# Fitting a Minibinder to an ArsR-Type Helix-Turn-Helix Protein

A surface that mixes hydrocarbon with charge poses a problem for any binder. Nonpolar side chains favor burial, while charged groups give up their water at a cost unless they find a partner. The site considered here, on an HTH arsR-type domain-containing protein from Candidatus Micrarchaeota, is such a surface, with methionine, leucine and aromatic residues lying among arginines and carboxylates.

Target sequence: MTQRRYYRQIVIRYISVPNQEEDENSELDYIYQCLGLGDERDDVGLIVFKALVKASMRGTGISSRDIMQLSEVSQAAVIYHLNMFQRSGLVVRDGRMYYLRGRSLSETLEEMQHDMQRRFDHLKEIAKKIEEK

Starting minibinder, 74 residues: SDEDEEELRFLVAVARIFFEGDEEVRERVIRELREDKEFRKRRYRMARRALRSGSLVFFFQLKFKMLRWYFSSQ

Modelled complex:
Amino acid sequence: MTQRRYYRQIVIRYISVPNQEEDENSELDYIYQCLGLGDERDDVGLIVFKALVKASMRGTGISSRDIMQLSEVSQAAVIYHLNMFQRSGLVVRDGRMYYLRGRSLSETLEEMQHDMQRRFDHLKEIAKKIEEK
Amino acid sequence: SDEDEEELRFLVAVARIFFEGDEEVRERVIRELREDKEFRKRRYRMARRALRSGSLVFFFQLKFKMLRWYFSSQ
């Protein structure tokens, strides 16, 4: 799916909205959904993701306590998503602070893409080996 | 069936690659792929979509679906 195709769908959906949101916020929602992190049952993961990205733009990490205070979400729910993000390779932890794995969201996504491409290339080698019996 | 076994073999390889450094997640996902046909079929459909598209985005979506399942199943 091309970006132009995506924006046409989004613009059509958002044309009925009386107030256009900032492009950055819509793009963060798009990235979050593309990664498969979205869950139709709640938005806590998106809140945690946005907090991490905003902290990264300030050159810092963020604690689960700070996210709770900003969002009024339970500590258990925040920690659940932070742990999932950590195991996914999106986030790293240093003490009480959580950081995007790279110095920015784009660097983080580039590193994740590189890791996934390497893994996919490995899968292709495995497939060739299976076929050569 | 031969078709079911081939689907399983492919998804086991995917799980091993996705969770190379995380034995706990890998083993739990592989067990579920073997034991729950509906779980396996849903993940296979996602993998087929990723293959047809050639897009890493769908592979990220597949990986995170498996990981989300792991955290929700504990």
């Amino acid at each position: 799916m091309t970006q132009r195709r995506y924006y046409r769908q989004i613009v059509i959906r958002y044309i009925s909205v009386p107030n256009q949101e900032e492009d950055e916020n819509s793009e963060l929602d798009y990235i979050y959904q593309c990664l498969g992190l979205g869950d139709e049952r709640d938005d806590v993961g998106l809140i945690v993701f946005k907090a991490l990205v905003k902290a990264s733009m300030r050159g810092t990490g963020i604690s689960s306590r700070d996210i709770m205070q900003l969002s009024e979400v339970s500590q258990a729910a925040v920690i659940y998503h932070l742990n999932m993000f950590q195991r996914s390779g999106l986030v790293v932890r240093d003490g009480r602070m959580y950081y995007l794995r790279g110095r920015s969201l784009s660097e983080t996504l580039e590193e994740m893409q590189h890791d996934m491409q390497r893994r996919f290339d490995h899968l292709k080698e495995i497939a060739k080996k299976i076929e050569e019996k | 069936s031969d078709e079911d076994e081939e689907e399983l073999r492919f998804l086991v390889a995917v799980a091993r690659i996705f969770f190379e450094g995380d034995e706990e997640v890998r083993e739990r996902v592989i067990r579920e792929l073997r034991e729950d046909k509906e779980f396996r079929k849903r993940r296979y459909r996602m993998a087929r979509r990723a293959l047809r598209s050639g897009s890493l985005v769908f592979f990220f979506q597949l990986k995170f679906k498996m990981l989300r399942w792991y955290f929700s199943s504990q």

All structures and changes in binding described here are computed predictions, not experimental measurements.

At the start, binder helix 1 lies against the target helix bearing Arg119 and Leu123. Binder helix 4 runs from target Met116 and Phe120, past the loop around Leu37, to Met84 and Arg87. Each round mutates the working design, the best found so far.

## 1. Leu56Gly

Leu56Gly sharply decreases predicted affinity and is discarded. In binder helix 4, Leu56 rests against target Met116 and Gln117, whereas the glycine variant cannot be placed reliably on the target. Glycine removes the nonpolar side chain and tends to loosen helices, and either effect could contribute.

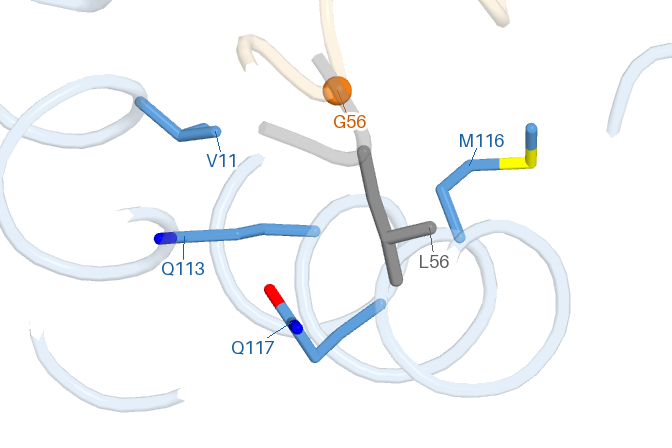
Leu56Gly near target Gln113, Met116 and Gln117, with the old side chain gray, the new one orange and target residues blue. Each close-up shows one of several predicted models, with close polar atoms joined by dashes; a bond that most other predictions lack is treated as absent in the text.

## 2. Gln61His

With Gln61His, predicted affinity decreases steeply, so glutamine stays. This helix 4 residue only grazes target Leu35 and Gly36, yet its replacement leaves no dependable model of the complex. Such faint contacts do not explain so large a loss.

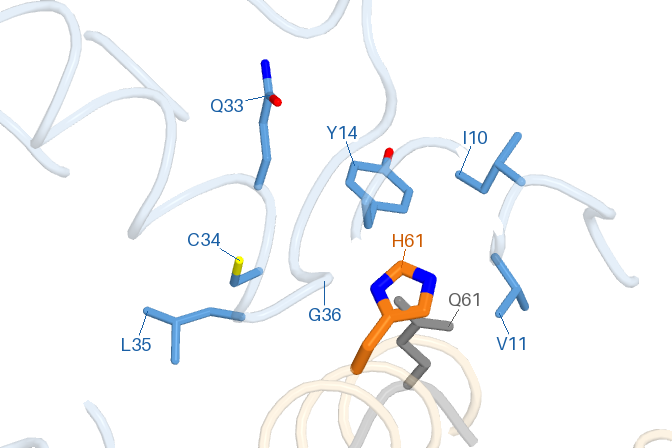
Gln61His beside target Cys34, Leu35 and Gly36.

## 3. Phe64His + Leu67Gln

Phe64His + Leu67Gln brings a large decrease in predicted affinity, and neither mutation is kept. From helix 4, Phe64 covers target Leu35, Gly36, Leu37 and Ser88, while Leu67 meets target Met84, Arg87 and Ser88. With both made more polar, the binding mode becomes uncertain. Lost hydrophobic burial is a likely cause, although the two effects cannot be separated.

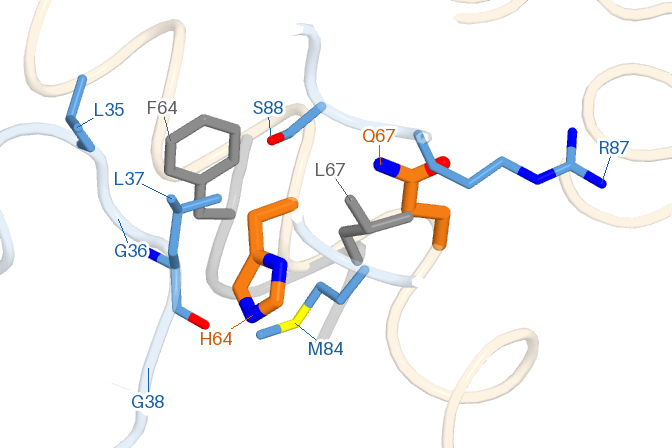
Phe64His + Leu67Gln with target Leu35, Leu37, Met84, Arg87 and Ser88.

## 4. Arg9Glu

Predicted affinity increases with Arg9Glu, which enters the working design. In helix 1, the arginine hardly reaches target Ile130, but the glutamate settles against it. Elsewhere, binder Phe64 exchanges target Leu35 for Met84. Closer packing may explain the gain, and a negative charge may also suit the nearby target Lys133.

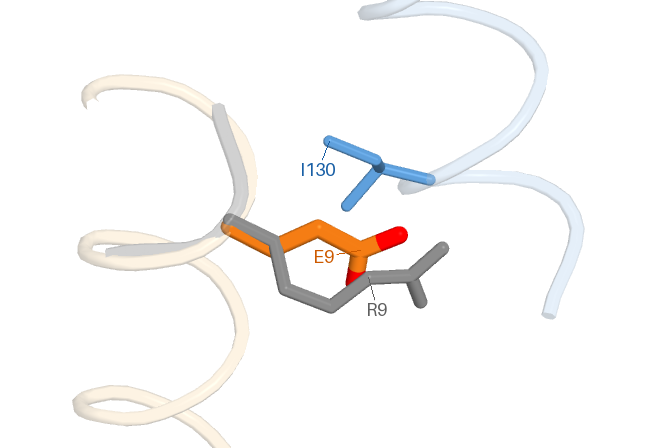
Arg9Glu at target Ile130, with the old binder superimposed on the new pose.

## 5. Phe60His

Phe60His greatly decreases predicted affinity and is set aside. The phenyl ring, on helix 4, nestles among target Leu35, Met112 and Met116; with histidine, no convincing bound arrangement emerges. These nonpolar neighbors probably offer the imidazole nitrogens little to replace their hydrogen bonds with water.

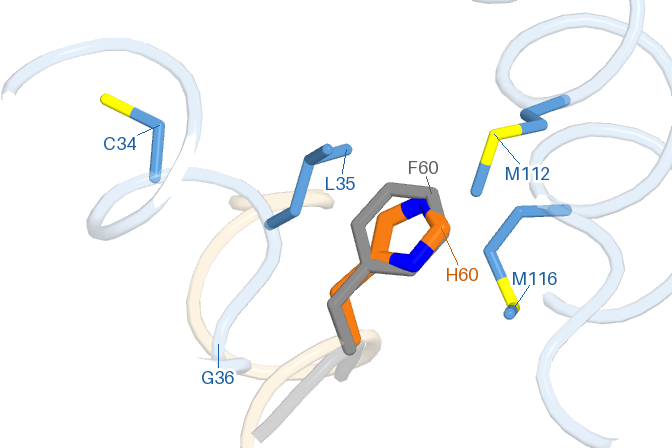
Phe60His among target Leu35, Met112 and Met116.

## 6. Glu6Lys

Glu6Lys increases predicted affinity and is carried forward. The lysine, in helix 1, preserves the glutamate's contact with target Ile130 and adds a hydrogen bond to the backbone of target Lys133. The benefit plausibly comes from a side chain whose methylene groups can pack while its ammonium tip donates a hydrogen bond.

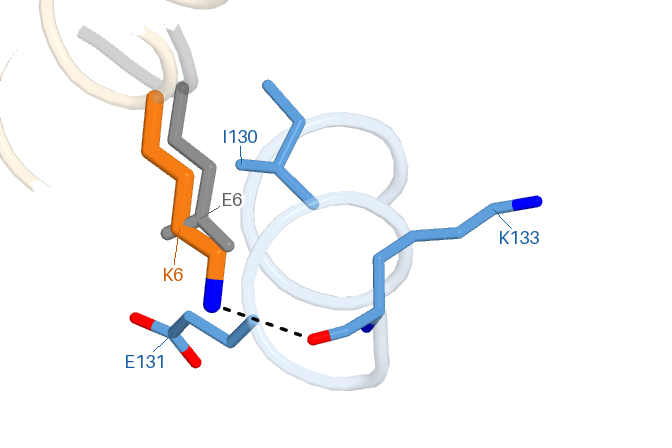
Glu6Lys beside target Ile130, Glu131 and Lys133.

## 7. Val57Ile

After Val57Ile, predicted affinity is essentially unchanged, and the working design keeps valine. Either branched side chain on helix 4 touches target Cys34, and the extra carbon finds no new partner.

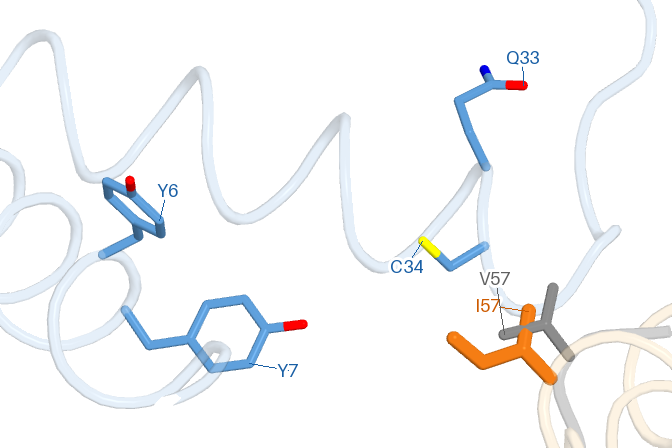
Val57Ile near target Tyr6, Tyr7, Gln33 and Cys34.

## 8. Lys63Tyr + Phe71Met

Together, Lys63Tyr + Phe71Met increase predicted affinity, and both helix 4 mutations are adopted. Tyr63 retains the lysine's contact with target Met116 and also reaches Ser88. Met71 lies against target Tyr80, Asn83 and Met84, as the phenylalanine does, but gives up Arg87. Binder Phe18 also leaves target Met116, and binder Leu67 leaves target Ser88.

A neutral ring may be easier to bury than Lys63, which in the starting design sits near the like charge of target Arg119. Neither mutation is tested alone, however, so the credit belongs to the pair.

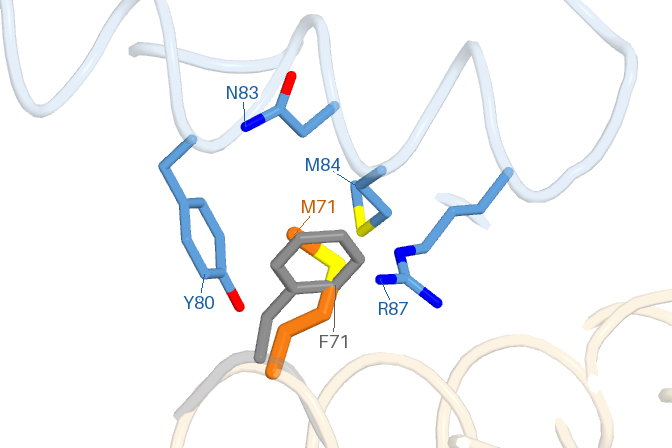
Phe71Met with target Tyr80, Asn83, Met84 and Arg87.

## 9. Phe10Leu

Phe10Leu yields an increase in predicted affinity and joins the working design. Both side chains reach from helix 1 to target Leu123, Ala127 and Ile130, so the changes in contact lie elsewhere. Binder Phe18 regains target Met116, binder Ala50 meets target Phe120, and binder Arg48 forms a salt bridge with target Glu131. Meanwhile, binder Glu24 loses a salt bridge to target Arg87, and binder Phe64 parts from target Gly36. The smaller leucine may let the helices seat more comfortably.

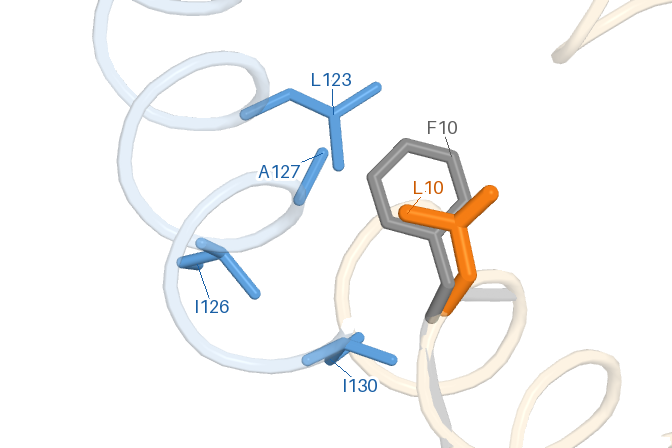
Phe10Leu against target Leu123, Ile126, Ala127 and Ile130.

## 10. Phe64Glu

Predicted affinity decreases with Phe64Glu, so phenylalanine remains. The ring, on helix 4, now contacts target Leu37, Met84 and Ser88. Glutamate touches Gly36 and Leu37 and hydrogen-bonds to Ser88, but loses Met84. Binder Tyr63 gains a hydrogen bond to the backbone of target Arg87, while binder Gln61 leaves target Gly36. The new bonds apparently cannot repay the loss of aromatic packing and the cost of partly burying a carboxylate.

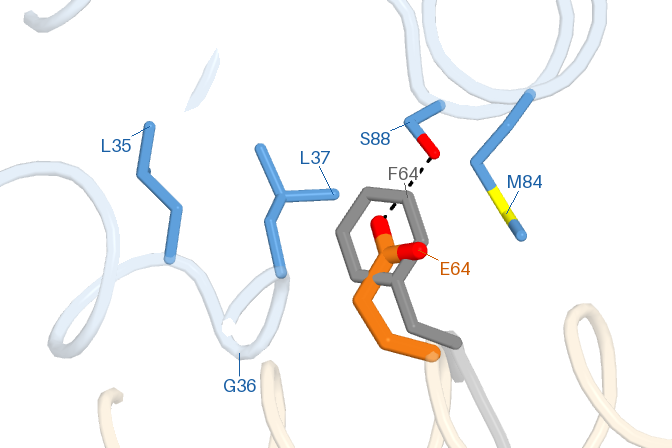
Phe64Glu among target Gly36, Leu37, Met84 and Ser88.

## 11. Phe18Leu

Phe18Leu leaves predicted affinity about level and is not retained. Leucine, like phenylalanine, reaches target Met116 from helix 1, suggesting that this contact does not require a ring. Adjustments elsewhere, including a restored salt bridge from binder Glu24 to target Arg87, bring no net advantage.

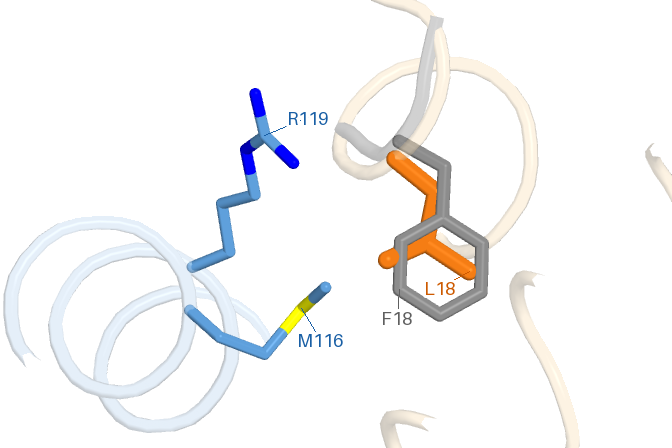
Phe18Leu beside target Met116 and Arg119.

## 12. Gly54Arg + Leu56Glu

With Gly54Arg + Leu56Glu, predicted affinity decreases sharply, and the pair is dropped. Gly54, in the loop before helix 4, only brushes target Phe120, and arginine there finds no lasting partner. Leu56 by now spans target Gln113, Met116, Gln117 and Phe120, whereas glutamate keeps only Gln113, to which it hydrogen-bonds. Binder Leu10, Phe18 and Ala50 also lose some packing, although Tyr63 and Phe64 gain contacts.

Loss of the leucine's nonpolar surface would agree with round 1, but replacing a flexible loop glycine may carry its own penalty.

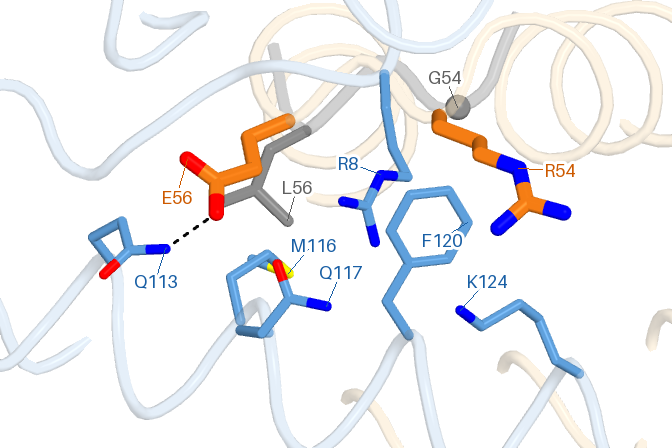
Gly54Arg + Leu56Glu near target Gln113, Met116, Gln117 and Phe120.

## 13. Leu10Arg

Leu10Arg causes a large decrease in predicted affinity, and leucine is kept. Its packing against target Leu123, Ala127 and Ile130 disappears, with no stable contact from arginine in return. Along helix 1, binder Lys6 and Glu9 lose target Ile130, and Lys6 loses its hydrogen bond to target Lys133. A charge facing this nonpolar patch seems to dislodge that end of the helix.

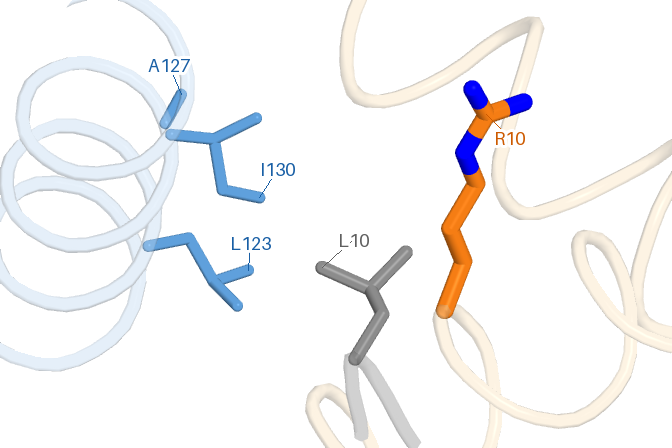
Leu10Arg with target Leu123, Ala127 and Ile130.

## 14. Ser55Arg

Ser55Arg makes little difference to predicted affinity, so serine stays. Either residue in this binder loop merely skims target Phe120, and the arginine's charge probably remains in water. A new contact between binder Lys6 and target Lys133 brings no evident benefit.

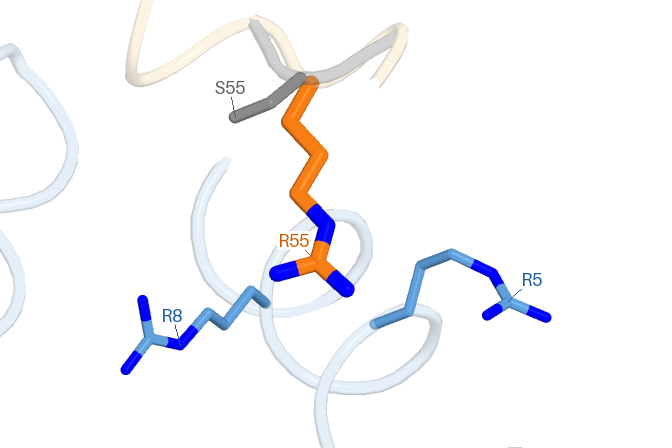
Ser55Arg with target Arg5 and Arg8.

## 15. Arg48His

Predicted affinity holds roughly steady with Arg48His, which is not adopted. Histidine forfeits the salt bridge from helix 3 to target Glu131 and makes no persistent contact, while binder Leu51 gains target Leu123. The bridge may be worth little, as exposed ion pairs often are, or the new packing may offset its loss.

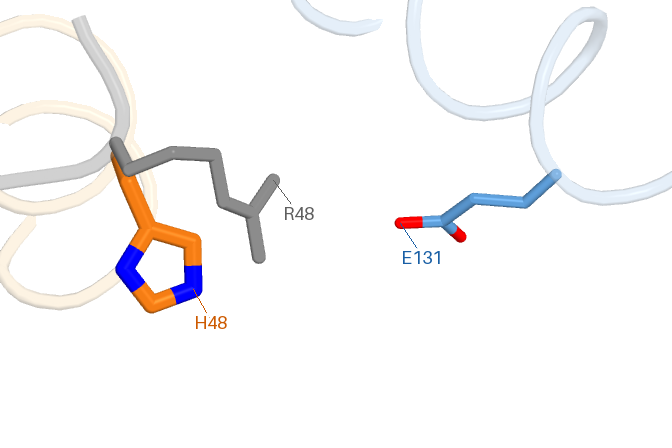
Arg48His near target Glu131.

## 16. Phe59Met

Phe59Met produces no clear change in predicted affinity, and phenylalanine stays in helix 4. Methionine meets the same target residues: Met116, Arg119, Phe120 and Leu123. Binder Phe18 shifts from target Met116 to Arg119, and binder Ala50 and Leu51 lose target Phe120. A flexible thioether appears to be an adequate substitute for the ring.

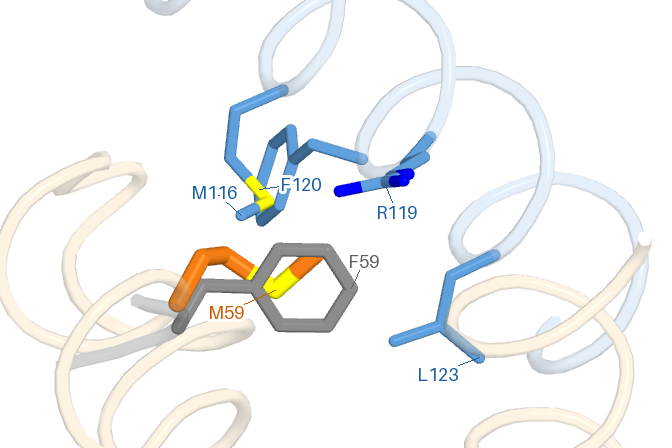
Phe59Met among target Met116, Arg119, Phe120 and Leu123.

## 17. Glu24Trp

With Glu24Trp, predicted affinity is much the same, and the mutation is left out. The glutamate, in helix 2, has only marginal contact with target Arg87, and tryptophan establishes no steady contact. Added hydrophobic bulk presumably earns nothing without a surface to cover.

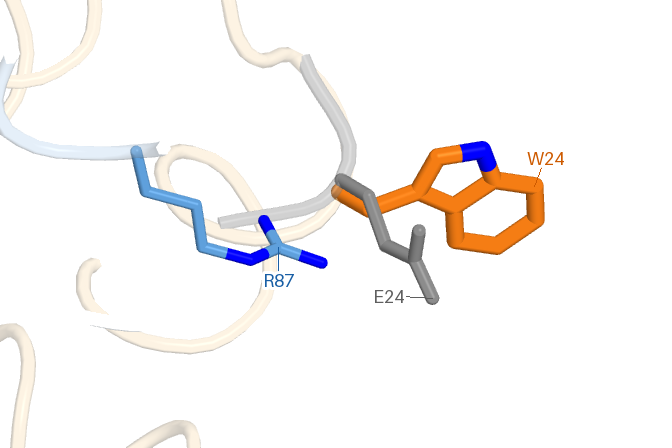
Glu24Trp near target Arg87.

## The resulting design

The best design is the one reached in round 9, carrying Glu6Lys + Arg9Glu + Phe10Leu + Lys63Tyr + Phe71Met. Its predicted affinity is far above that of the start, and its interface is modelled with confidence.

Final sequence: SDEDEKELELLVAVARIFFEGDEEVRERVIRELREDKEFRKRRYRMARRALRSGSLVFFFQLYFKMLRWYMSSQ

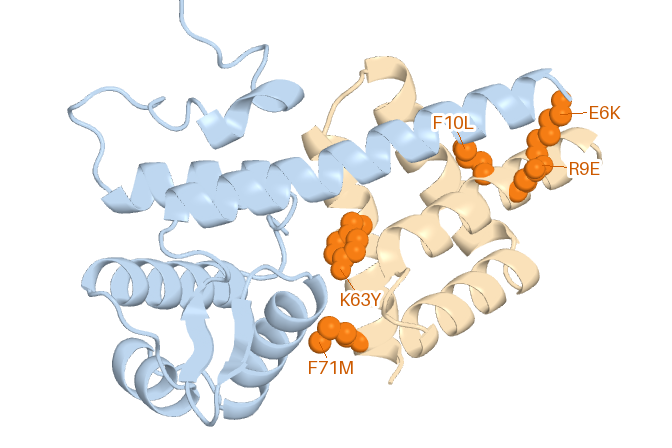
The final complex, with the target pale blue, the binder pale orange and side chains that differ from the start as orange spheres.

## What this target wants from a binder

The predictions favor a largely nonpolar face on binder helix 4: Leu56 and Phe60 around target Met116, and Phe64 and Leu67 beside target Met84, although position 67 is never varied alone. Binder position 59 accepts phenylalanine or methionine, and 57 accepts valine or isoleucine. Tyr63 and Met71 are favored as a pair, and glutamine is strongly preferred to histidine at 61.

On binder helix 1, the predictions favor a hydrophobic residue at 10 against target Leu123, Ala127 and Ile130, with leucine ahead of phenylalanine; either serves at binder position 18. Charge is favored at the rim, where binder Lys6 and Glu9 flank target Ile130 and engage target Lys133 through a backbone hydrogen bond and a salt bridge, respectively.

The changes to avoid, by these predictions, put glycine, polar or charged residues in place of the nonpolar anchors, even when a hydrogen bond results. The mutations tried at peripheral binder positions 24, 48 and 55 offer no predicted gain.